# Fitting an antibody to a MarR-type helix-turn-helix protein

Let's begin with a histidine. It sits on a helix of our target, an HTH marR-type domain-containing protein, in a site where lysines and arginines lie alongside a small hydrophobic patch. Our binder is an antibody Fv with a heavy chain, HC, and a light chain, LC.

Here is the target: MTRLEIGVGSLKKAAAEFVKTAHALEKGATVRRREQLFFADMPTLLKTLTSERWRMVEHLKRNGPLSINALARQLGRNYKNVHGDVRRLMEIGLVERLEDGRIRVPYSSIIAELKMAA

And here is the starting design: VH: EVQLQQSGPGLVKPSQTLSLTCAISGDSVSNSAAMWNWIRQSPSRGLEWLGRTEYMQKWWNDYAVSVKSRITINPDTSKNQFSLQLNSVTPEDTAVYYCARIVDDDEDDDDDSDRFVWGQGTMVTVSS VL: QAVVTQPASVSGSPGQSITISCTGTSSDIGRYNYVSWYQQHPGKAPKLIIYENSKRPSGISYRFSGSKSGNTASLTISGLQAEDEANYYCSSYSEDSSFGGGTKVTVL

Predicted structure:
């Protein structure tokens, strides 16, 4: 059972400390752990996790594992664009590709928390 | 500009291994947006996709069912190329072999009109 | 393995329009897969003339147009010229790329 936490800034200082060793996807400082995915700021998060990509994650969580072609058919989207989104989601660790080539979301639950001052 | 240059012998004896190489200029074989394919063409079968290799965090291969037991496609990042090996060939494997590149995209209207780039082709004859 | 079907040959007179069909299943040509068309003269590599169902690469004549409806893609050549005499292949890109068997176009 694996839980993913998505957020901005740190899970606090701990997230900042992992930036040194983490792999950064698309130049955002990201702590690379299966349990945590943090973005440097809100614009970077929204640019990476677009509405279409988030719908893809939800669909794949509910219906996966799926081949990329099957995912494209089920989403009603062009295969080439789905392949590109899958590639991006794999780069940030939200999606993984199994040895048989099918893809899945490797987390049992996903929690996203965005705190706004005042 | 992306270009693909093929090399390899044009004559192979039955039961031997067909080996071809595709050298890439203008792109990297490890470009995660690219898929690197081998396709062949014969008078009796027309154009036939054989397989592809692609890099998505690691190397992934997909092969056509008709050749899956005999085919291997390997990338070589140090030489920026990818290869085809087809084992146990018969005269039915006589064809023009092409390597080809296709790129995925987040936008359908990209300026790049040359999304499926072909190598020049290699005529391979399988004969005693 | 998926198979897409093309007519073996199509002919027309200079100046006329011809259409080549490419038919498959929803997993081959369906609304989710892009279709490309290739022109091939004898002894040459295939040349891309239509991609993403209806788009023309730079340098391809406006006489070539493509469309897709349901499980059928179509290539139309208007103002037929002698140089259009060639083989034409459709292809749907997916995990298992599929090519049609080819259509020989003859200009009468």
């Amino acid at each position: 059972m694996t839980r993913l936490e998505i957020g901005v800034g740190s899970l606090k200082k701990a997230a900042a400390e992992f930036v040194k060793t983490a792999h950064a996807l698309e130049k955002g400082a990201t702590v690379r752990r299966r349990e945590q995915l943090f973005f440097a700021d809100m614009p970077t998060l929204l640019k990476t996790l677009t509405s279409e990509r988030w719908r893809m994650v939800e669909h794949l969580k509910r219906n996966g594992p799926l081949s990329i072609n099957a995912l494209a058919r089920q989403l009603g989207r062009n295969y080439k664009n789905v392949h590109g989104d899958v590639r991006r989601l794999m780069e940030i660790g939200l999606v993984e590709r199994l040895e048989d080539g099918r893809i899945r979301v490797p987390y049992s639950s996903i929690i996203a928390e965005l705190k706004m001052a005042a | 500009e992306v270009q693909l240059q093929q090399s390899g012998p044009g004559l192979v004896k039955p039961s031997q291994t067909l080996s071809l190489t595709c050298a890439i200029s203008g792109d990297s074989v490890s470009n995660s947006a690219a898929m690197w394919n081998w396709i062949r063409q014969s008078p009796s079968r027309g154009l036939e996709w054989l397989g592809r290799t692609e890099y998505m965090q690691k190397w992934w291969n997909d092969y056509a069912v008709s050749v899956k037991s005999r085919i291997t496609i390997n990338p070589d990042t140090s030489k920026n190329q990818f290869s085809l090996q087809l084992n146990s060939v018969t005269p039915e494997d006589t064809a023009v072999y092409y390597c080809a590149r296709i790129v995925d995209d987040d936008e359908d209207d990209d300026d790049d009109s040359d999304r499926f780039v072909w190598g020049q082709g290699t005529m391979v004859t399988v004969s005693s | 393995q998926a198979v897409v079907t093309q007519p073996a040959s199509v002919s027309g007179s200079p100046g006329q329009s011809i259409t080549i069909s490419c038919t498959g299943t929803s997993s081959d040509i369906g609304r989710y897969n892009y279709v490309s068309w290739y022109q091939q003269h004898p002894g040459k590599a295939p040349k891309l003339i239509i991609y993403e169902n209806s788009k023309r690469p730079s340098g391809i004549s406006y006489r070539f147009s493509g469309s897709k409806s349901g499980n059928t893609a179509s290539l139309t050549i208007s103002g037929l010229q002698a140089e259009d005499e060639a083989n034409y292949y459709c292809s749907s890109y997916s995990e298992d790329s599929s090519f049609g068997g080819g259509t020989k176009v003859t200009v009468l």

Every structure and binding outcome I describe is a computational prediction, and none comes from an assay. Numbering is sequential along each chain, with no antibody scheme. Binder residues always carry HC or LC, so a bare name like H83, our histidine, belongs to the target. Each round mutates the current lead, initially the starting design, and is compared with it.

## The H83 helix and its flanks

Round one combines HC E54->Y and HC D105->Q. The glutamate, in CDR-H2, hydrogen-bonds to H83 and forms a salt bridge with R97, while the aspartate, in CDR-H3, rests against K80. This variant is predicted to bind the target worse. The tyrosine reaches R87 and hydrogen-bonds to R97, but the H83 bond and the salt bridge are gone, and the glutamine only grazes the helix. Removing acids opposite a basic surface is plausibly costly, though I can't apportion the blame.

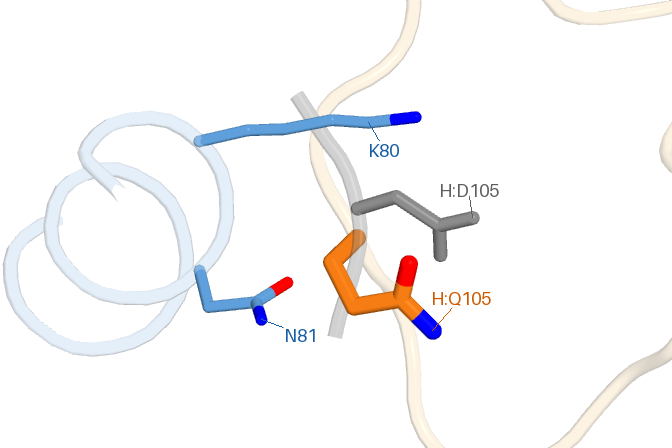
HC D105->Q near K80 and N81, with the old side chain gray, the new one orange and target residues blue. Dashes in these pictures mark polar contacts in a single prediction; some don't hold up in repeat predictions, and the text doesn't count them.

Round two pairs HC M56->W with HC D108->L. The methionine nestles among H83, V86, R87 and M90, and the aspartate has no lasting target contact. The pair probably impairs binding, according to the calculation. Tryptophan keeps those neighbours and adds I68, and leucine finds no partner. Nearby, HC S32 lets go of R87 and HC Q57 no longer leans on M90. The larger ring may displace its surroundings, but neither mutation is tested alone.

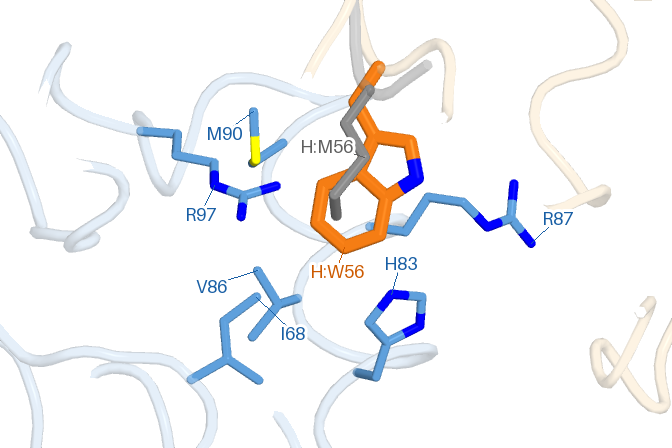
HC M56->W among target I68, H83, V86, R87, M90 and R97.

Round three is LC Y32->A, in CDR-L1. This tyrosine lies against R73 and G76, and its backbone hydrogen-bonds to that of Y79. If the binder takes on alanine, its predicted engagement is preserved. Alanine touches G76 and R77, suggesting that the ring is dispensable. Ties are not carried forward, so the current lead stays.

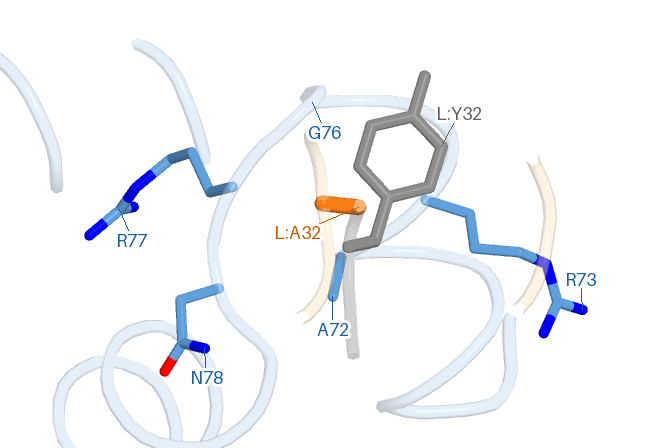
LC Y32->A beside target R73, G76, R77 and N78.

Round four brings HC S32->T, at a CDR-H1 serine that touches R87 and holds it through a backbone hydrogen bond. The mutation seems to leave computed affinity intact. Threonine makes the same contacts, so its extra methyl group apparently fits without adding anything.

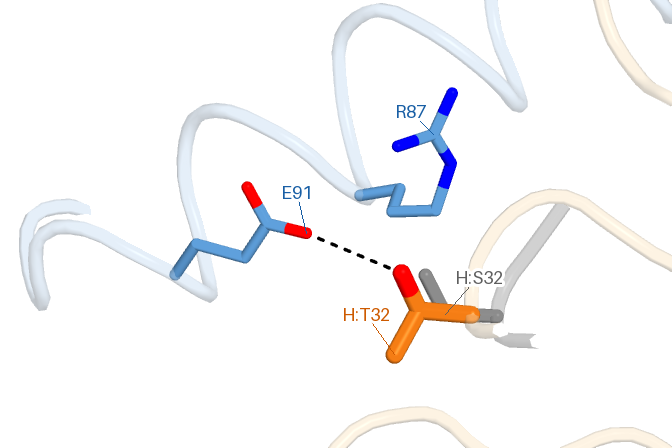
HC S32->T with target R87 and E91.

Round five, HC M56->R, returns to the methionine lying across H83, V86, R87 and M90. My guess, from the prediction, is that it weakens binding greatly. No reliable bound arrangement emerges, so there are no new contacts to read. I suspect that a positive charge is badly placed against hydrophobic V86 and M90, especially with R87 alongside.

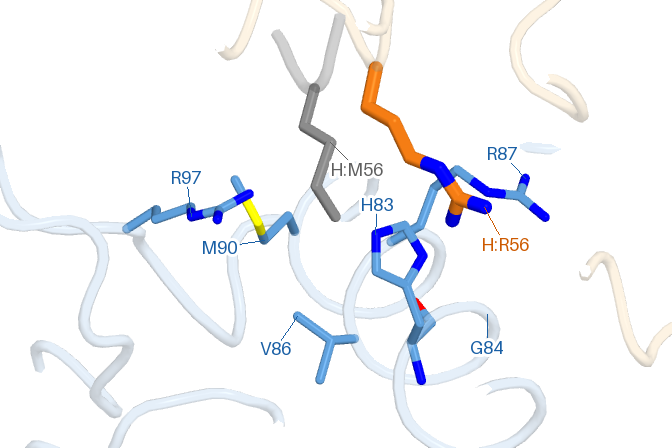
HC M56->R, with the variant laid onto the earlier design's pose, near target H83, V86, R87 and M90.

## Around K80, and out to R88 and the strand

Round six is LC Y93->N, at a CDR-L3 tyrosine that leans on Y79. The variant is expected to bind the target about equally well. Asparagine sits against K80 instead. HC D105 picks up N81, while LC E52 loses its salt bridge to K80 and LC E95 its hydrogen bond to the I68 backbone. Ring-to-ring contact looks optional here.

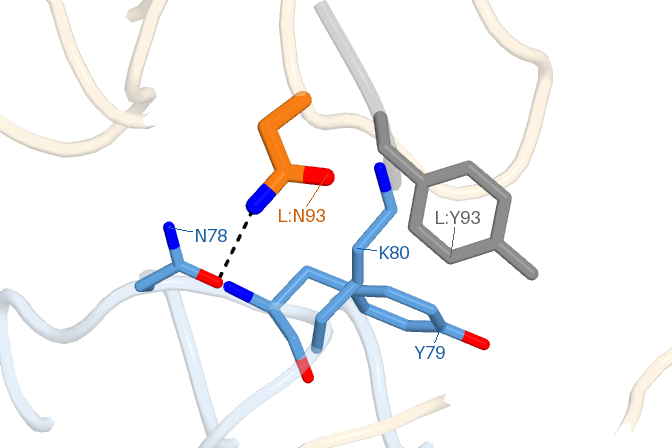
LC Y93->N, with the old binder laid onto the new pose, beside target N78, Y79 and K80.

In round seven we have LC Y34->D, where the tyrosine both touches and hydrogen-bonds to N78. This probably makes no difference to modelled binding. Aspartate maintains both interactions, although the bridge from LC E52 to K80 and the bond from HC S32 to R87 disappear. A small polar partner seems sufficient for N78.

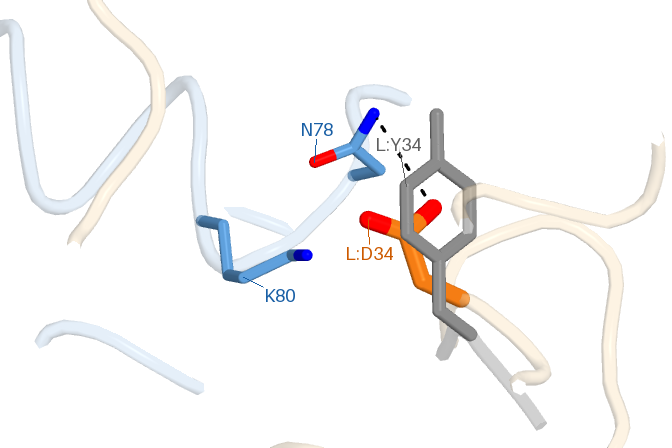
LC Y34->D with target N78 and K80.

Round eight, HC D106->M, replaces an aspartate that forms a salt bridge with R88. If the binder takes on methionine, its computed engagement will likely be preserved. Methionine merely brushes K80 and N81, but HC E107 now pairs with R88. In such an acidic loop, one carboxylate can apparently cover for another.

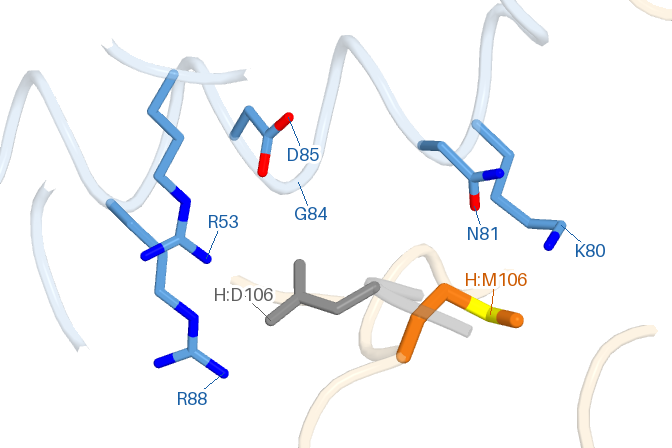
HC D106->M near target K80, N81, G84, D85 and R88.

Round nine combines HC W60->M and LC Y93->H. The tryptophan lies along R97 and L98 on a target strand and reaches E99, while the tyrosine meets Y79. Together they seem to diminish predicted affinity sharply, and the complex can't be modelled with confidence. Since LC Y93 has already tolerated asparagine, I suspect the loss of the flat aromatic surface against the strand. The histidine could still contribute.

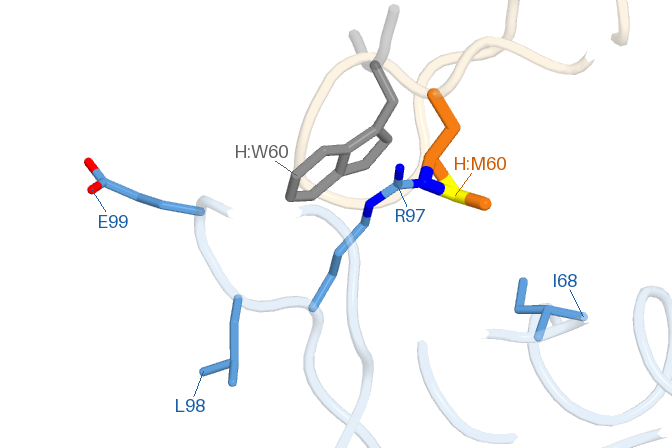
HC W60->M beside target I68, R97, L98 and E99.

Round ten, LC Y93->W, puts a larger ring on that same neighbour of Y79. My reading of the prediction is that binding is unchanged. Tryptophan spans Y79 and K80, and LC Y34 gains a hydrogen bond to N81, but LC E95 loses its bond to I68. Those changes may cancel out.

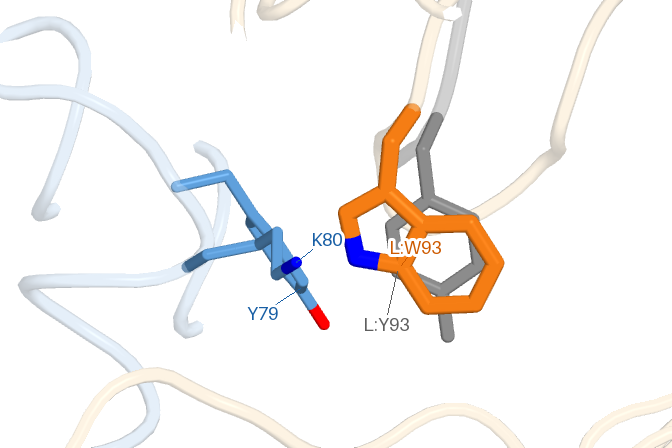
LC Y93->W with target Y79 and K80.

Round eleven is HC I102->E, at a CDR-H3 isoleucine with no consistent target partner. The variant is predicted to bind about as well as the current lead. Glutamate forms a salt bridge with K80, and positive HC R115 no longer sits close to that lysine. However, LC E52 loses its own bridge, so K80 may simply have traded partners.

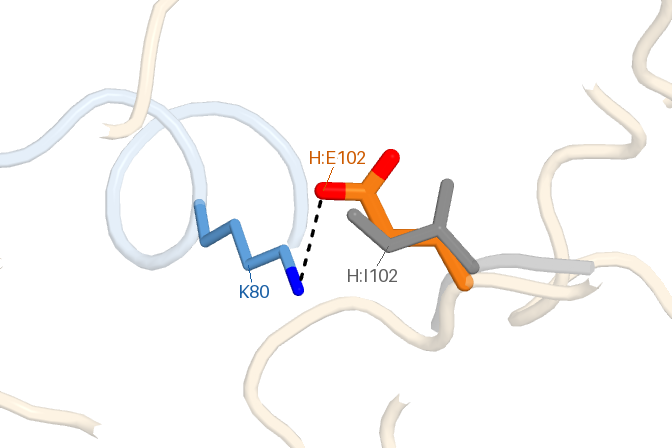
HC I102->E with target K80.

## CDR-L3 facing N69 and Y79

Round twelve, still on the starting design, is LC E95->G. The glutamate rests against N69 and Y79 and hydrogen-bonds to the I68 backbone. The mutation probably improves binding, by the calculation, and this variant becomes the current lead. Glycine itself hardly reaches Y79. Elsewhere, HC W60 gains G101 and LC Y32 gains a backbone hydrogen bond to N78 while leaving R73, though HC R52 approaches the like-charged R97. I infer that removing the side chain, or freeing the backbone, lets the surrounding loops settle better.

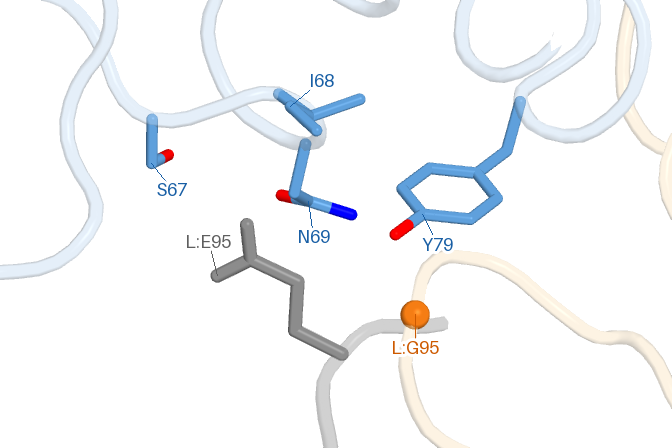
LC E95->G near target S67, I68, N69 and Y79.

Round thirteen couples HC F116->W with LC G95->E. The phenylalanine only skims K80, as the glycine does Y79. If the binder takes on both, its engagement is expected to be impaired. Tryptophan makes no stable target contact. Glutamate returns to N69 and Y79, and LC S94 loses a backbone hydrogen bond to N69. Given the previous round, the restored glutamate could explain the decline, leaving the tryptophan's share unknown.

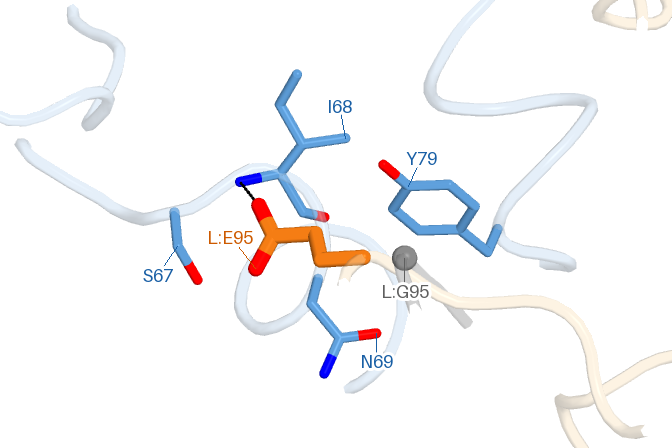
LC G95->E near target S67, I68, N69 and Y79.

## Across the loops of both chains

Round fourteen is HC A34->V, at a CDR-H1 alanine that makes no regular contact with the target. It seems to diminish modelled affinity. Valine doesn't engage the target either, and the contacts offer no explanation.

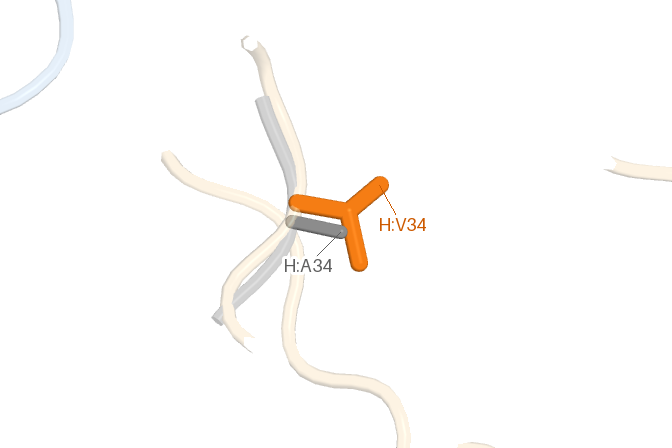
HC A34->V, with no target residue close enough to draw.

Round fifteen, LC G95->M, revisits the glycine at the edge of Y79. My guess, following the model, is that it weakens binding. Methionine finds no lasting partner, and the backbone hydrogen bonds from LC Y32 to N78 and from LC S94 to N69 vanish. A charged and a hydrophobic side chain now both trail glycine, which points to space or backbone shape more than charge.

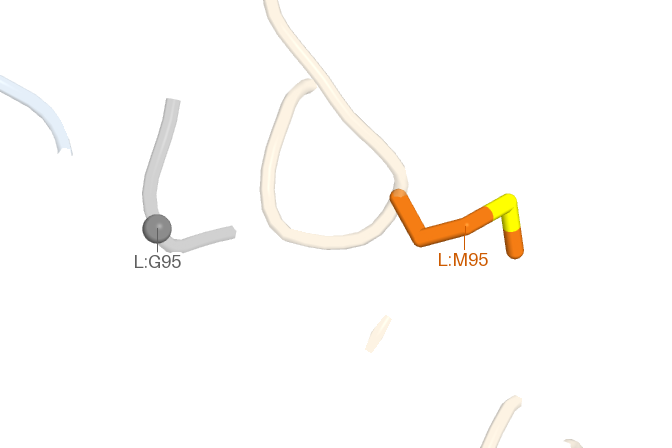
LC G95->M, with the old binder laid onto the new pose and no target residue close enough to draw.

Round sixteen joins HC V103->I and HC D104->Y. The valine just brushes K80. The aspartate sits against H83 and G84, hydrogen-bonds to H83 and forms a salt bridge with R87. This variant is predicted to bind far worse. Isoleucine behaves much like valine, whereas tyrosine lies against K80 and H83 without either polar interaction. The missing carboxylate is my likelier explanation, though the mutations aren't separated.

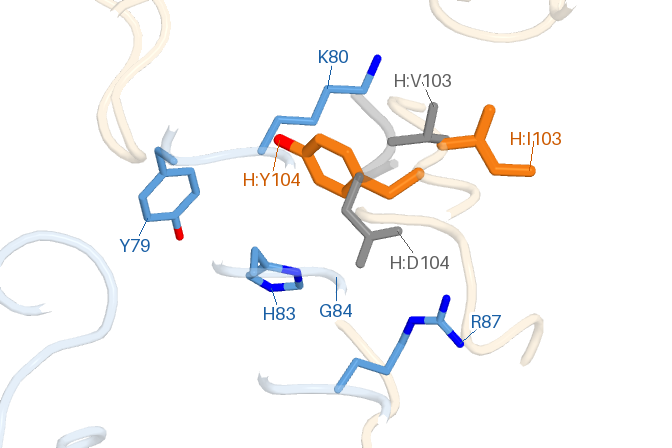
HC D104->Y and HC V103->I beside target Y79, K80, H83, G84 and R87.

Round seventeen combines HC W60->Y and LC Y93->F. The tryptophan now covers R97, L98, E99 and G101, and the tyrosine touches Y79. The pair probably improves computed binding, and both mutations enter the current lead. HC Y60 stays against R97 and G101 and hydrogen-bonds to the backbone of R97 and L98. LC F93 contacts both Y79 and K80, and HC R52 no longer crowds R97. A ring that also offers a hydroxyl may suit the strand, but the credit belongs to the pair.

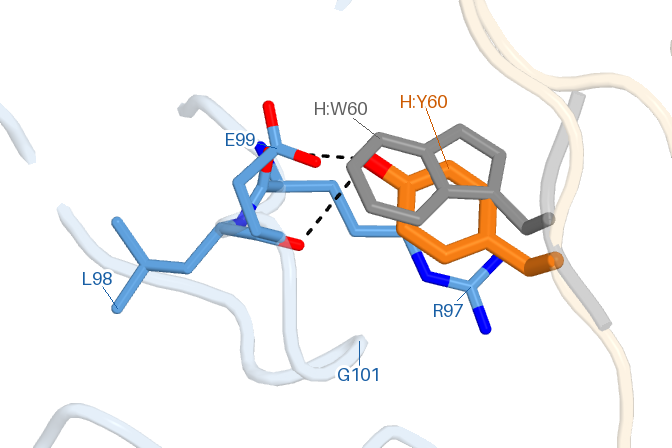
HC W60->Y beside target R97, L98, E99 and G101.

## The interface as a whole

The best design overall carries LC E95->G, HC W60->Y and LC Y93->F. It is predicted to bind far better than the start, with moderate confidence in the modelled interface.

Here is its sequence: VH: EVQLQQSGPGLVKPSQTLSLTCAISGDSVSNSAAMWNWIRQSPSRGLEWLGRTEYMQKWYNDYAVSVKSRITINPDTSKNQFSLQLNSVTPEDTAVYYCARIVDDDEDDDDDSDRFVWGQGTMVTVSS VL: QAVVTQPASVSGSPGQSITISCTGTSSDIGRYNYVSWYQQHPGKAPKLIIYENSKRPSGISYRFSGSKSGNTASLTISGLQAEDEANYYCSSFSGDSSFGGGTKVTVL

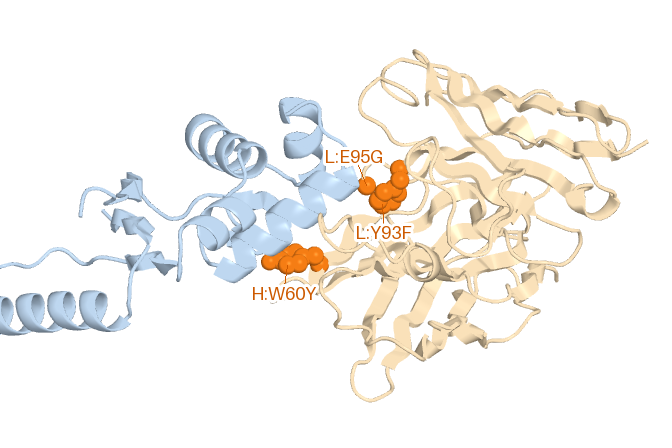
The final complex, with the target pale blue, the binder pale orange and side chains that differ from the start as orange spheres.

So what does this target want? Around H83, the predictions favor acids at HC E54 and HC D104, which hydrogen-bond to the histidine while pairing with R97 and R87 respectively. They favor flexible, hydrophobic HC M56 over V86 and M90, and an aromatic ring such as HC Y60 along the strand. The case for those acids and that ring rests on paired mutations.

On the light chain, they favor LC G95, apparently because it lets nearby backbone groups reach N69 and N78. LC F93 fits against Y79 and K80, although that position accepts varied side chains. LC Y32, LC Y34, HC S32, HC I102 and HC D106 each tolerate the substitution tried.

The predictions argue against arginine, and possibly extra bulk, at HC M56, against long side chains at LC G95, and against valine at HC A34. They also caution against giving up the ring on the strand, or trading the acids beside H83 for tyrosines.